# Fitting a minibinder to a *Pleomorphomonas* cysteine peptidase

A phenylalanine on one of the target's loops is our landmark, because side chains from across the starting binder gathered around it. The target was a transglutaminase-like cysteine peptidase from *Pleomorphomonas*, possibly a single domain of it, and the binder was an 80-residue miniprotein. Every structure and effect on binding that we will discuss was computed, and none was tested by experiment.

The target sequence: MSASLALIAGLTAAMYTVAPTGWYRLCSDDPAQCRPVTGTMPDLGEVDAVNRLINDRMRPQAEANGADVWKVGGLKGDCEDYALAKRDLLLRYGVGSAYARMAVGMTAAGDSHAVLIVTTTAGLYVLDNLQQRVVPLARSTMQITAIQSPFDPRLWIKDAR

The starting binder: MEVDFSKLSEEERELLEKLRDYFKERAGSIKTPDDYSRVLKAFYEKEGVDYDSVSPEFFEAAAKVWFEEVGGEEIFKAFL

Predicted starting complex, target first:
């Protein structure tokens, strides 16, 4: 897979992409969110617990003022705010930033969406505010268009499938 | 995303050349994302550069140097 994927995807060309605007602003306002953090690969139980906790604790809020603001720590927010809260909590639990990666794209219905993708000891899982349970990446219906690089949270890469 | 070196300041271009040599000297020791982060932070500390304030243009240029010159491809495969 890896060698064939690299050849098919053309990984030697332009695999980097511009981060979402909200991510750049978050990095300016809260640089700690964008620093690479050394840590462990979590197990699935820990990840499932974080997904449930944040999904239960936060309430949905559509931004009435139209600002694309990515913020950590609120009790209300939209899909990216949920994903950021889950990421922050996992990092506080000692998970390395290489394993907890923001991703953006579209739902199966074509709506813009953001999730957290976590590398676990049981494989890659999606933490989604629209799903009670964590979902294996292979079973997710989301069309991911960009995901954070494991090398540094400030770098983003295309999904070149 | 394309790295455009013409958008780097003169100071940033000089810094990038130093970083290129720094990565080459340490290419064998960069095997994981944590290694990359550690080496880059050590470089910034040595040069008196604040990691948090590095321009996006420079940070992207640094990553390109690493992928194209020090062979970060193998680590990247592990995270696909």
């Amino acid at each position: 897979m890896s060698a064939s994927l690299a050849l098919i995807a053309g990984l030697t060309a332009a695999m980097y992409t511009v981060a979402p605007t909200g991510w750049y602003r978050l990095c300016s306002d809260d640089p700690a969110q964008c620093r690479p953090v050394t840590g462990t690969m979590p197990d699935l139980g820990e990840v499932d617990a974080v997904n449930r906790l944040i999904n239960d604790r936060m309430r949905p809020q559509a931004e009435a003022n139209g600002a694309d603001v990515w913020k950590v720590g609120g009790l209300k927010g939209d899909c990216e705010d949920y994903a950021l809260a889950k990421r922050d909590l996992l990092l506080r639990y000692g998970v390395g930033s290489a394993y907890a990666r923001m991703a953006v794209g579209m739902t199966a219905a074509g709506d813009s969406h953001a999730v957290l993708i976590v590398t676990t000891t049981a494989g890659l899982y999606v933490l989604d505010n629209l799903q009670q349970r964590v979902v294996p990446l292979a079973r997710s219906t989301m069309q991911i268009t960009a995901i954070q690089s494991p090398f540094d949270p400030r770098l983003w890469i295309k999904d070149a499938r | 995303m394309e790295v455009d070196f013409s958008k780097l300041s003169e100071e940033e271009r000089e810094l990038l050349e130093k970083l290129r040599d720094y990565f080459k000297e340490r290419a064998g020791s960069i095997k994981t994302p944590d290694d990359y982060s550690r080496v880059l932070k050590a470089f910034y500390e040595k040069e008196g550069v604040d990691y948090d304030s590095v321009s996006p243009e420079f940070f992207e240029a640094a990553a390109k140097v690493w992928f194209e010159e020090v062979g970060g491809e193998e680590i990247f495969k592990a995270f696909l």

Our landmark was the target's Phe151, met by the binder's Pro33, Tyr36, Phe67, Ile75 and Phe76. The site also took in the target's Met15 and Tyr16 and a charged edge formed by Arg35, Asp152 and Arg154. Each variant was built on the running best and compared with it, so try guessing as each heading comes up.

## F67M

Looking at F67M, the predicted binding verdict was favorable. In the binder's helix 3, Phe67 had rested against the target's Tyr16 and Phe151, while methionine kept only Tyr16. Why would less contact help? Perhaps a flexible hydrophobic chain fitted among those rings more easily than another rigid ring. F67M was carried forward.

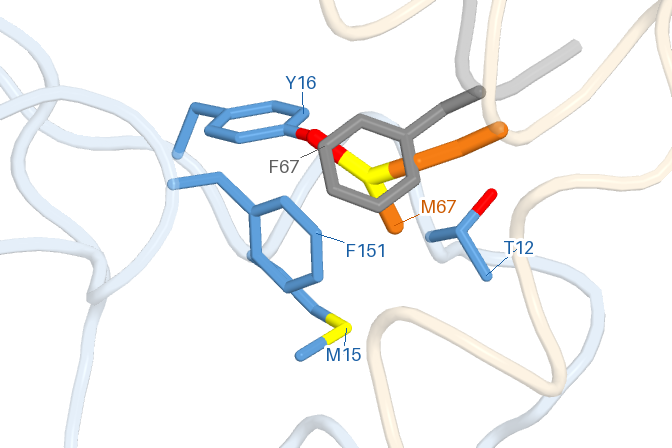
F67M near the target's Thr12, Met15, Tyr16 and Phe151, with the old side chain gray, the new one orange and target residues blue. Here and below, any dashes link polar atoms that lie close in one sampled model; the text counts only contacts that most of the models share.

## I75F

I75F left the binder likely much looser than the running best. Ile75, in helix 4, had leaned on the target's Phe151, but with phenylalanine there, no reliable bound arrangement emerged. We can only suspect that the ring was too bulky for this crowded spot. Isoleucine stayed.

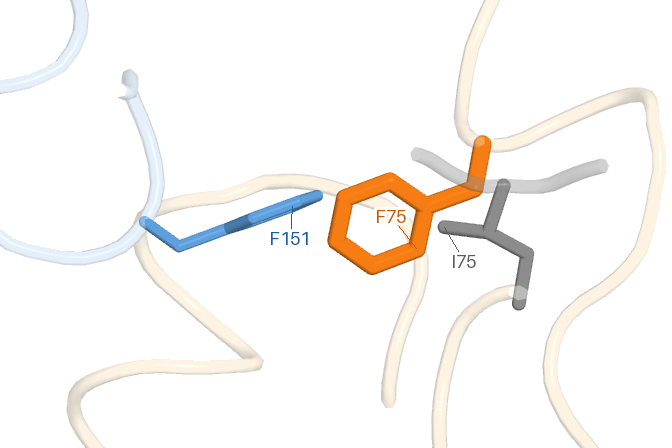
I75F beside the target's Phe151.

## F59L

Applied to this binder, F59L was predicted to be beneficial. In the running best, Phe59 of helix 3 touched only the target's Arg154. Leucine reached Asp152 and Leu155 as well, and the binder shifted, letting its Asp34 hydrogen-bond to the backbone of the target's Gly39. The smaller, branched side chain may have settled better against this loop, and it was kept.

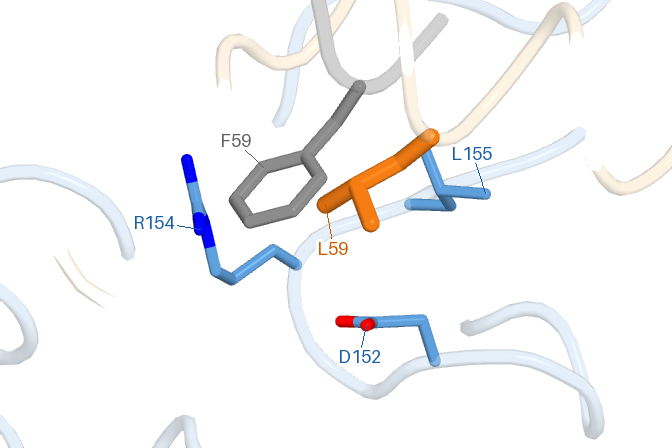
F59L with the target's Asp152, Arg154 and Leu155.

## D34E and L80R

In terms of predicted binding, D34E with L80R made the binder far inferior to the running best. Glutamate in helix 2 preserved the aspartate's contacts with the target's Thr38, Tyr99 and Gly39. At the binder's tail, however, Leu80 had lain against the target's Leu5, Ala9 and Leu11, whereas arginine only grazed Met15 and Ala160. Losing that hydrophobic contact is a plausible cause, although neither replacement was tried alone. Both were dropped.

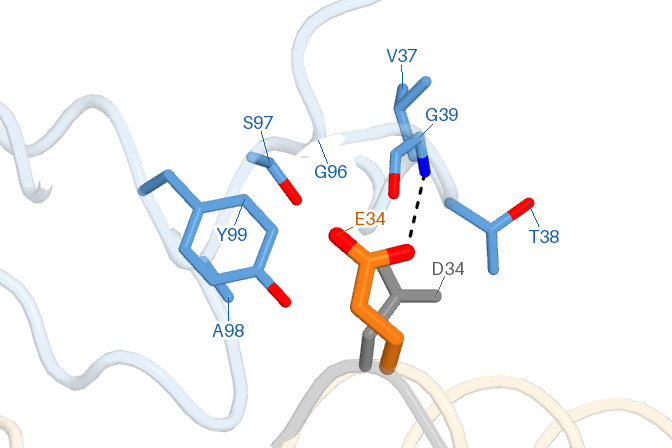
D34E near the target's Thr38, Gly39 and Tyr99.

## K7Q and A63E

K7Q with A63E likely made a tighter binder than the running best. Position 7, in a binder loop, had no lasting target contact before or after. In helix 3, Ala63 had touched the target's Phe151. As the binder shifted, glutamate instead hydrogen-bonded to the target's Tyr16 and Ser149 and lay against Leu155.

Notice that this put a negative charge near the target's Asp152. Pairing with two hydroxyl-bearing residues may have outweighed the repulsion, though we cannot exclude a contribution from K7Q. Both went forward.

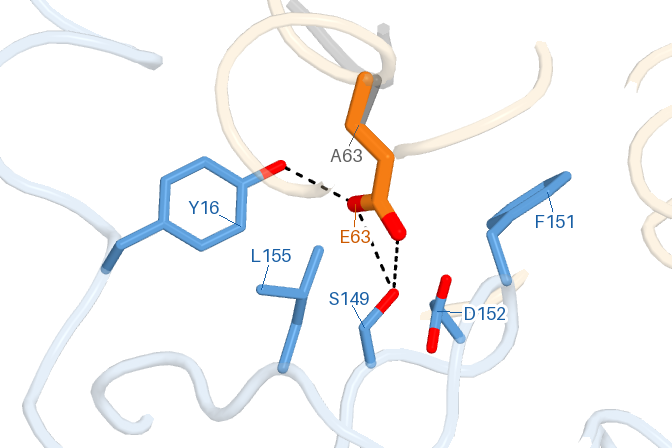
A63E among the target's Tyr16, Ser149, Phe151, Asp152 and Leu155.

## E60A and F76L

For E60A with F76L, the computed verdict was unfavorable. Alanine in helix 3 kept the glutamate's contact with the target's Tyr16 and added Leu155. In helix 4, Phe76 had spanned the target's Met15, Phe151 and Ile157, and leucine traded Ile157 for Pro150. The binder moved, and its Phe79 came off the target's Phe151. Leucine may have underfilled this hydrophobic patch, but the two effects were not separated. The pair was set aside.

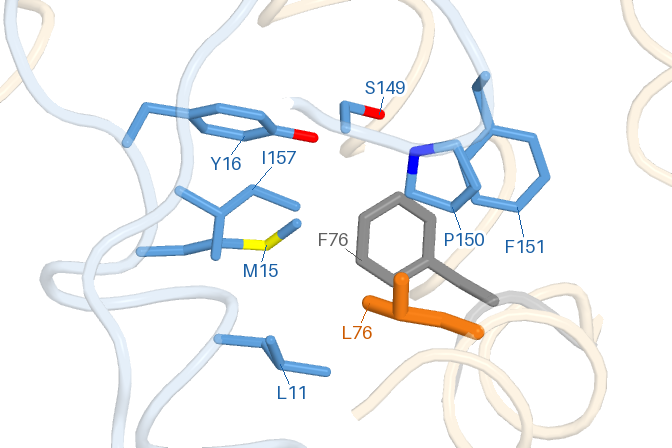
F76L with the target's Met15, Pro150, Phe151 and Ile157.

## S37A

S37A left predicted binding about level with the running best. By now Ser37, in helix 2, only brushed the target's Pro36 and Phe151, and alanine brushed Pro36 alone. The serine's early hydrogen bond to the Phe151 backbone had already gone, so its hydroxyl probably had little left to offer. The running best stood.

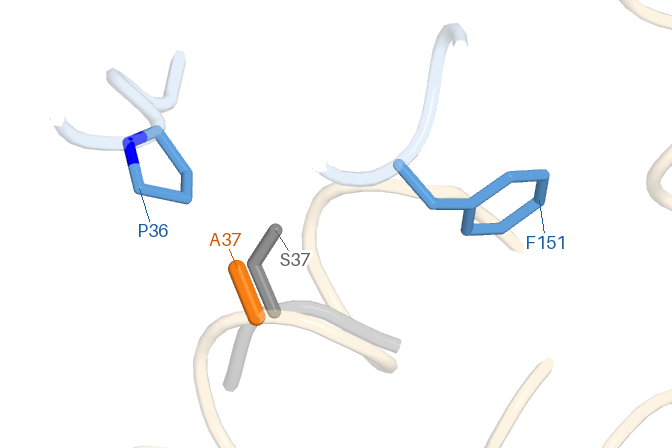
S37A near the target's Pro36 and Phe151.

## E73D

Applied to the running best, E73D was predicted to be roughly neutral. Glu73 in helix 4 had touched the target's Leu11, and the shorter aspartate found no consistent partner, suggesting a dispensable contact. Elsewhere, the binder's Tyr51 lost its hydrogen bond to the target's Asp152, while its Ile75 gained contact with Phe151. Glutamate was retained.

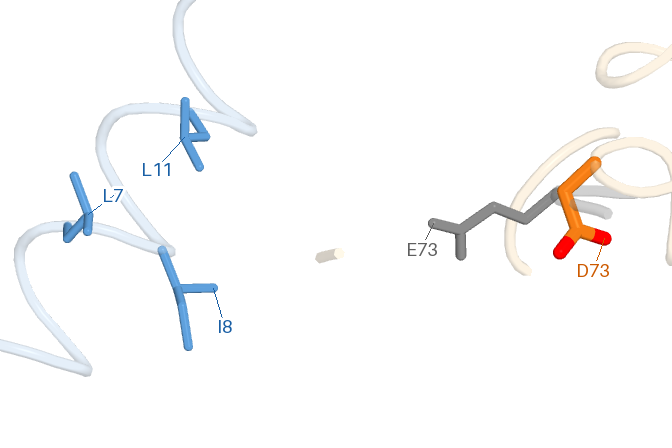
E73D near the target's Leu7, Ile8 and Leu11.

## K64P

In terms of binding, K64P presumably made the binder far inferior to the running best. Lys64 had lain against the target's Thr12 and Tyr16. Proline kept only Thr12, and the binder's Glu60 also lost Tyr16. Remember that we are in the middle of helix 3, where proline cannot donate the backbone hydrogen bond a helix needs. Distortion was a likely culprit, and the replacement was discarded.

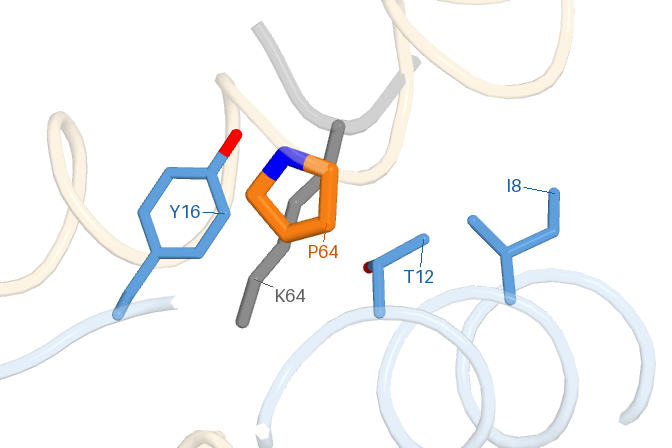
K64P with the target's Ile8, Thr12 and Tyr16.

## K64I

K64I likely made the binder neither tighter nor looser. Isoleucine held on to the target's Thr12 and Tyr16, just as lysine had. We can infer that the positive charge mattered little here, and that an intact helix with a carbon chain against the target was enough. With no gain, lysine stayed.

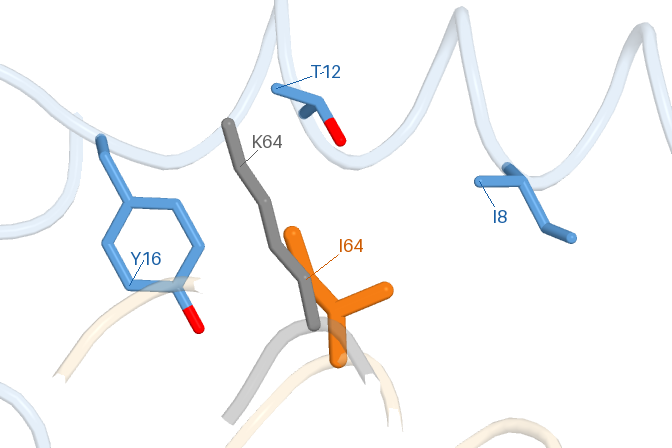
K64I with the target's Ile8, Thr12 and Tyr16.

## D34N

Looking at D34N, the modelled verdict was unfavorable. The neutral amide in helix 2 kept the aspartate's contact with the target's Thr38 and even added a hydrogen bond to the Gly39 backbone, which the running best then lacked. The binder shifted and lost hydrogen bonds from its Tyr51 and Val54, but those also vanished with E73D and K64I at no evident cost. The contacts therefore leave this result unexplained. Aspartate remained.

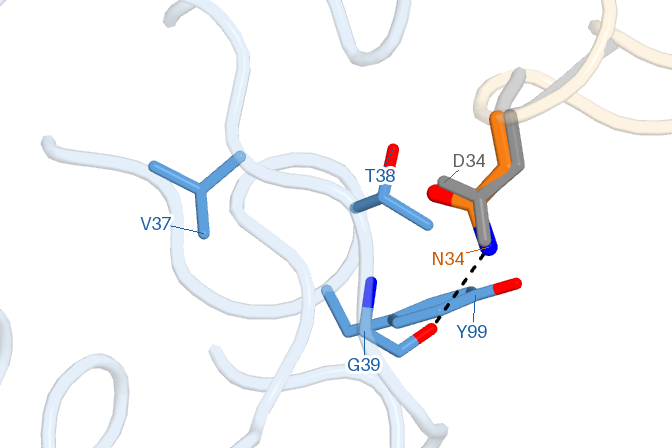
D34N beside the target's Val37, Thr38, Gly39 and Tyr99.

## L59A, E60D, M67I and F76K

With L59A, E60D, M67I and F76K, the binder was likely much looser than the running best. Along helix 3, Ala59 only skimmed the target's Arg154 and Leu155, where leucine had sat firmly. Asp60 and Ile67 hardly reached the target's Tyr16, and position 67 lost Thr12 and Met15. In helix 4, lysine gave up Phe76's hold on the target's Met15, Phe151 and Ile157.

Shorter side chains and a charge facing a hydrophobic patch probably hollowed out the interface, though we cannot apportion the blame. None was kept.

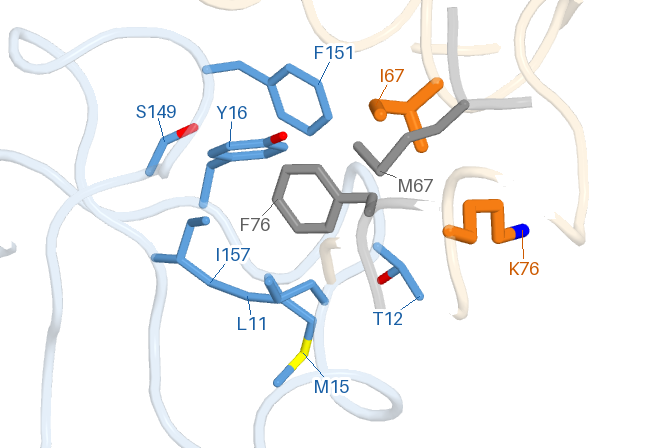
F76K and M67I near the target's Met15, Tyr16, Phe151 and Ile157.

## P56Y, E63W, K64S and F79Y

Applied together, P56Y, E63W, K64S and F79Y were predicted to be strongly detrimental. In helix 3, Tyr56 pressed on the target's Tyr24 and Arg154, which proline had only grazed. Trp63 spread over the target's Tyr16, Phe151, Leu155 and Ile157 but gave up the glutamate's hydrogen bonds. Ser64 exchanged lysine's packing for hydrogen bonding to Tyr16. In helix 4, Tyr79 kept the target's Tyr99 and Pro150 but lost Phe151.

The added bulk may have been poor compensation for the lost polar pairing, although no single cause was isolated. The set was dropped.

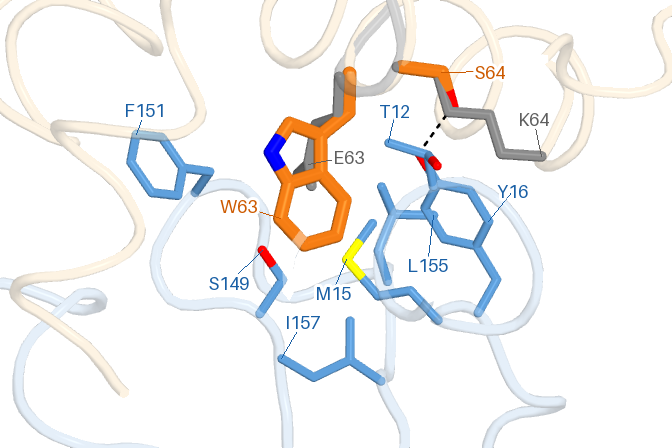
E63W and K64S near the target's Thr12, Tyr16, Ser149, Phe151, Leu155 and Ile157.

## R38E, E57A, E60A and A62G

In terms of binding, R38E, E57A, E60A and A62G presumably made the binder superior to the running best. In helix 2, Glu38 just brushed the target's Thr38, where arginine had made no lasting contact. Positions 57 and 62 in helix 3 stayed clear of the target. Ala60 again added the target's Leu155 to Tyr16, and the binder's Met1 formed backbone hydrogen bonds with the target's Thr17 and Val18.

A small nonpolar residue may suit position 60, but E60A had also appeared in a losing pair, so the credit belongs to the group. All four were carried forward.

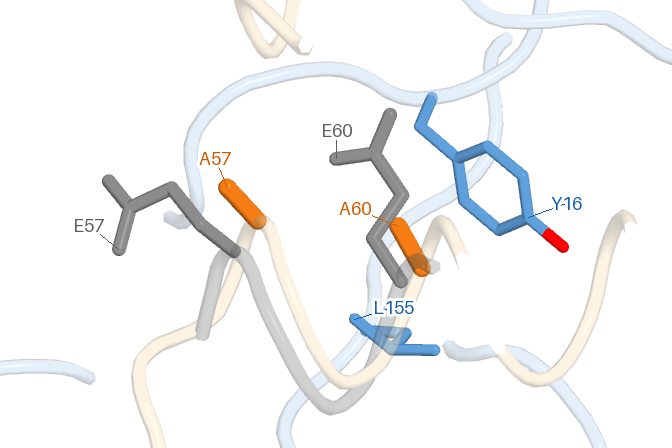
E60A and E57A shown with the target's Tyr16 and Leu155.

## Y51F, D52E, P56A and K64H

Y51F, D52E, P56A and K64H together likely made a looser binder than the running best. In the loop before helix 3, Phe51 lost the tyrosine's hydrogen bond to the target's Asp152 and its contact with Arg35, while Glu52 preserved the salt bridge to Arg35. In helix 3, Ala56 let go of the target's Tyr24, and His64 moved from Thr12 to Ile8 and Leu11. Several small losses may have added up, and the set was not adopted.

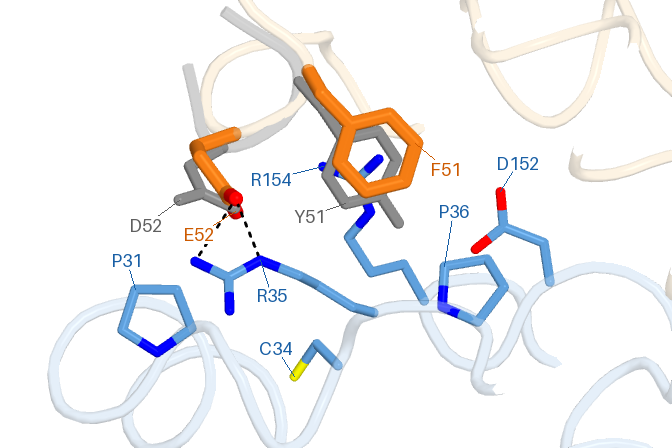
Y51F and D52E near the target's Arg35, Pro36, Asp152 and Arg154.

## The overall best design

The best design combined K7Q, R38E, E57A, F59L, E60A, A62G, A63E and F67M. It was predicted to bind far better than the start, with a confidently modelled interface.

Its sequence: MEVDFSQLSEEERELLEKLRDYFKERAGSIKTPDDYSEVLKAFYEKEGVDYDSVSPAFLAAGEKVWMEEVGGEEIFKAFL

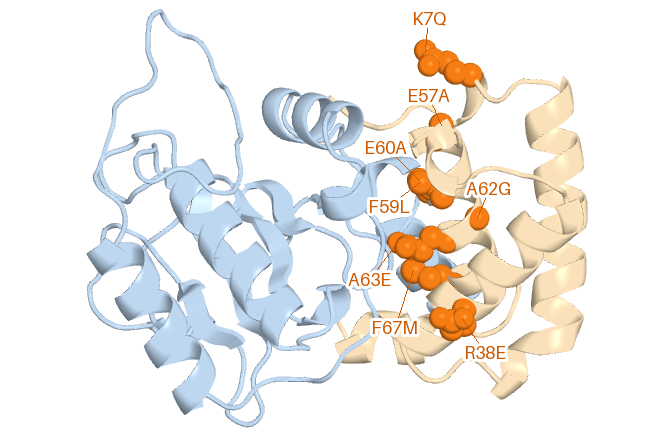
The final complex, with the target pale blue, the binder pale orange and side chains that differ from the start as orange spheres.

## What this target wants

The predictions favored a hydrophobic cradle for the target's Phe151, supplied by the binder's Pro33, Tyr36, Trp66, Phe76 and Phe79, with Phe76 also covering the target's Met15 and Ile157. Along helix 3, they preferred leucine at 59 and methionine at 67 to phenylalanine. Within groups of replacements, they also favored alanine at 60 and a glutamate at 63 that hydrogen-bonded to the target's Tyr16 and Ser149.

At the edges, the best model used Asp34 against the target's Gly39 backbone, Tyr51 against Asp152 and Arg154, and Asp52 against Arg35, while the binder's N-terminus paired with the backbone of the target's Tyr16 and Val18. Binder positions 37 and 73 tolerated small changes, and 64 accepted isoleucine.

The predictions argued most clearly against phenylalanine at 75 and proline at 64, and less strongly against asparagine at 34. On the weaker evidence of combined replacements, they also discouraged tryptophan at 63, leucine at 76, and a positive charge at 76 or 80.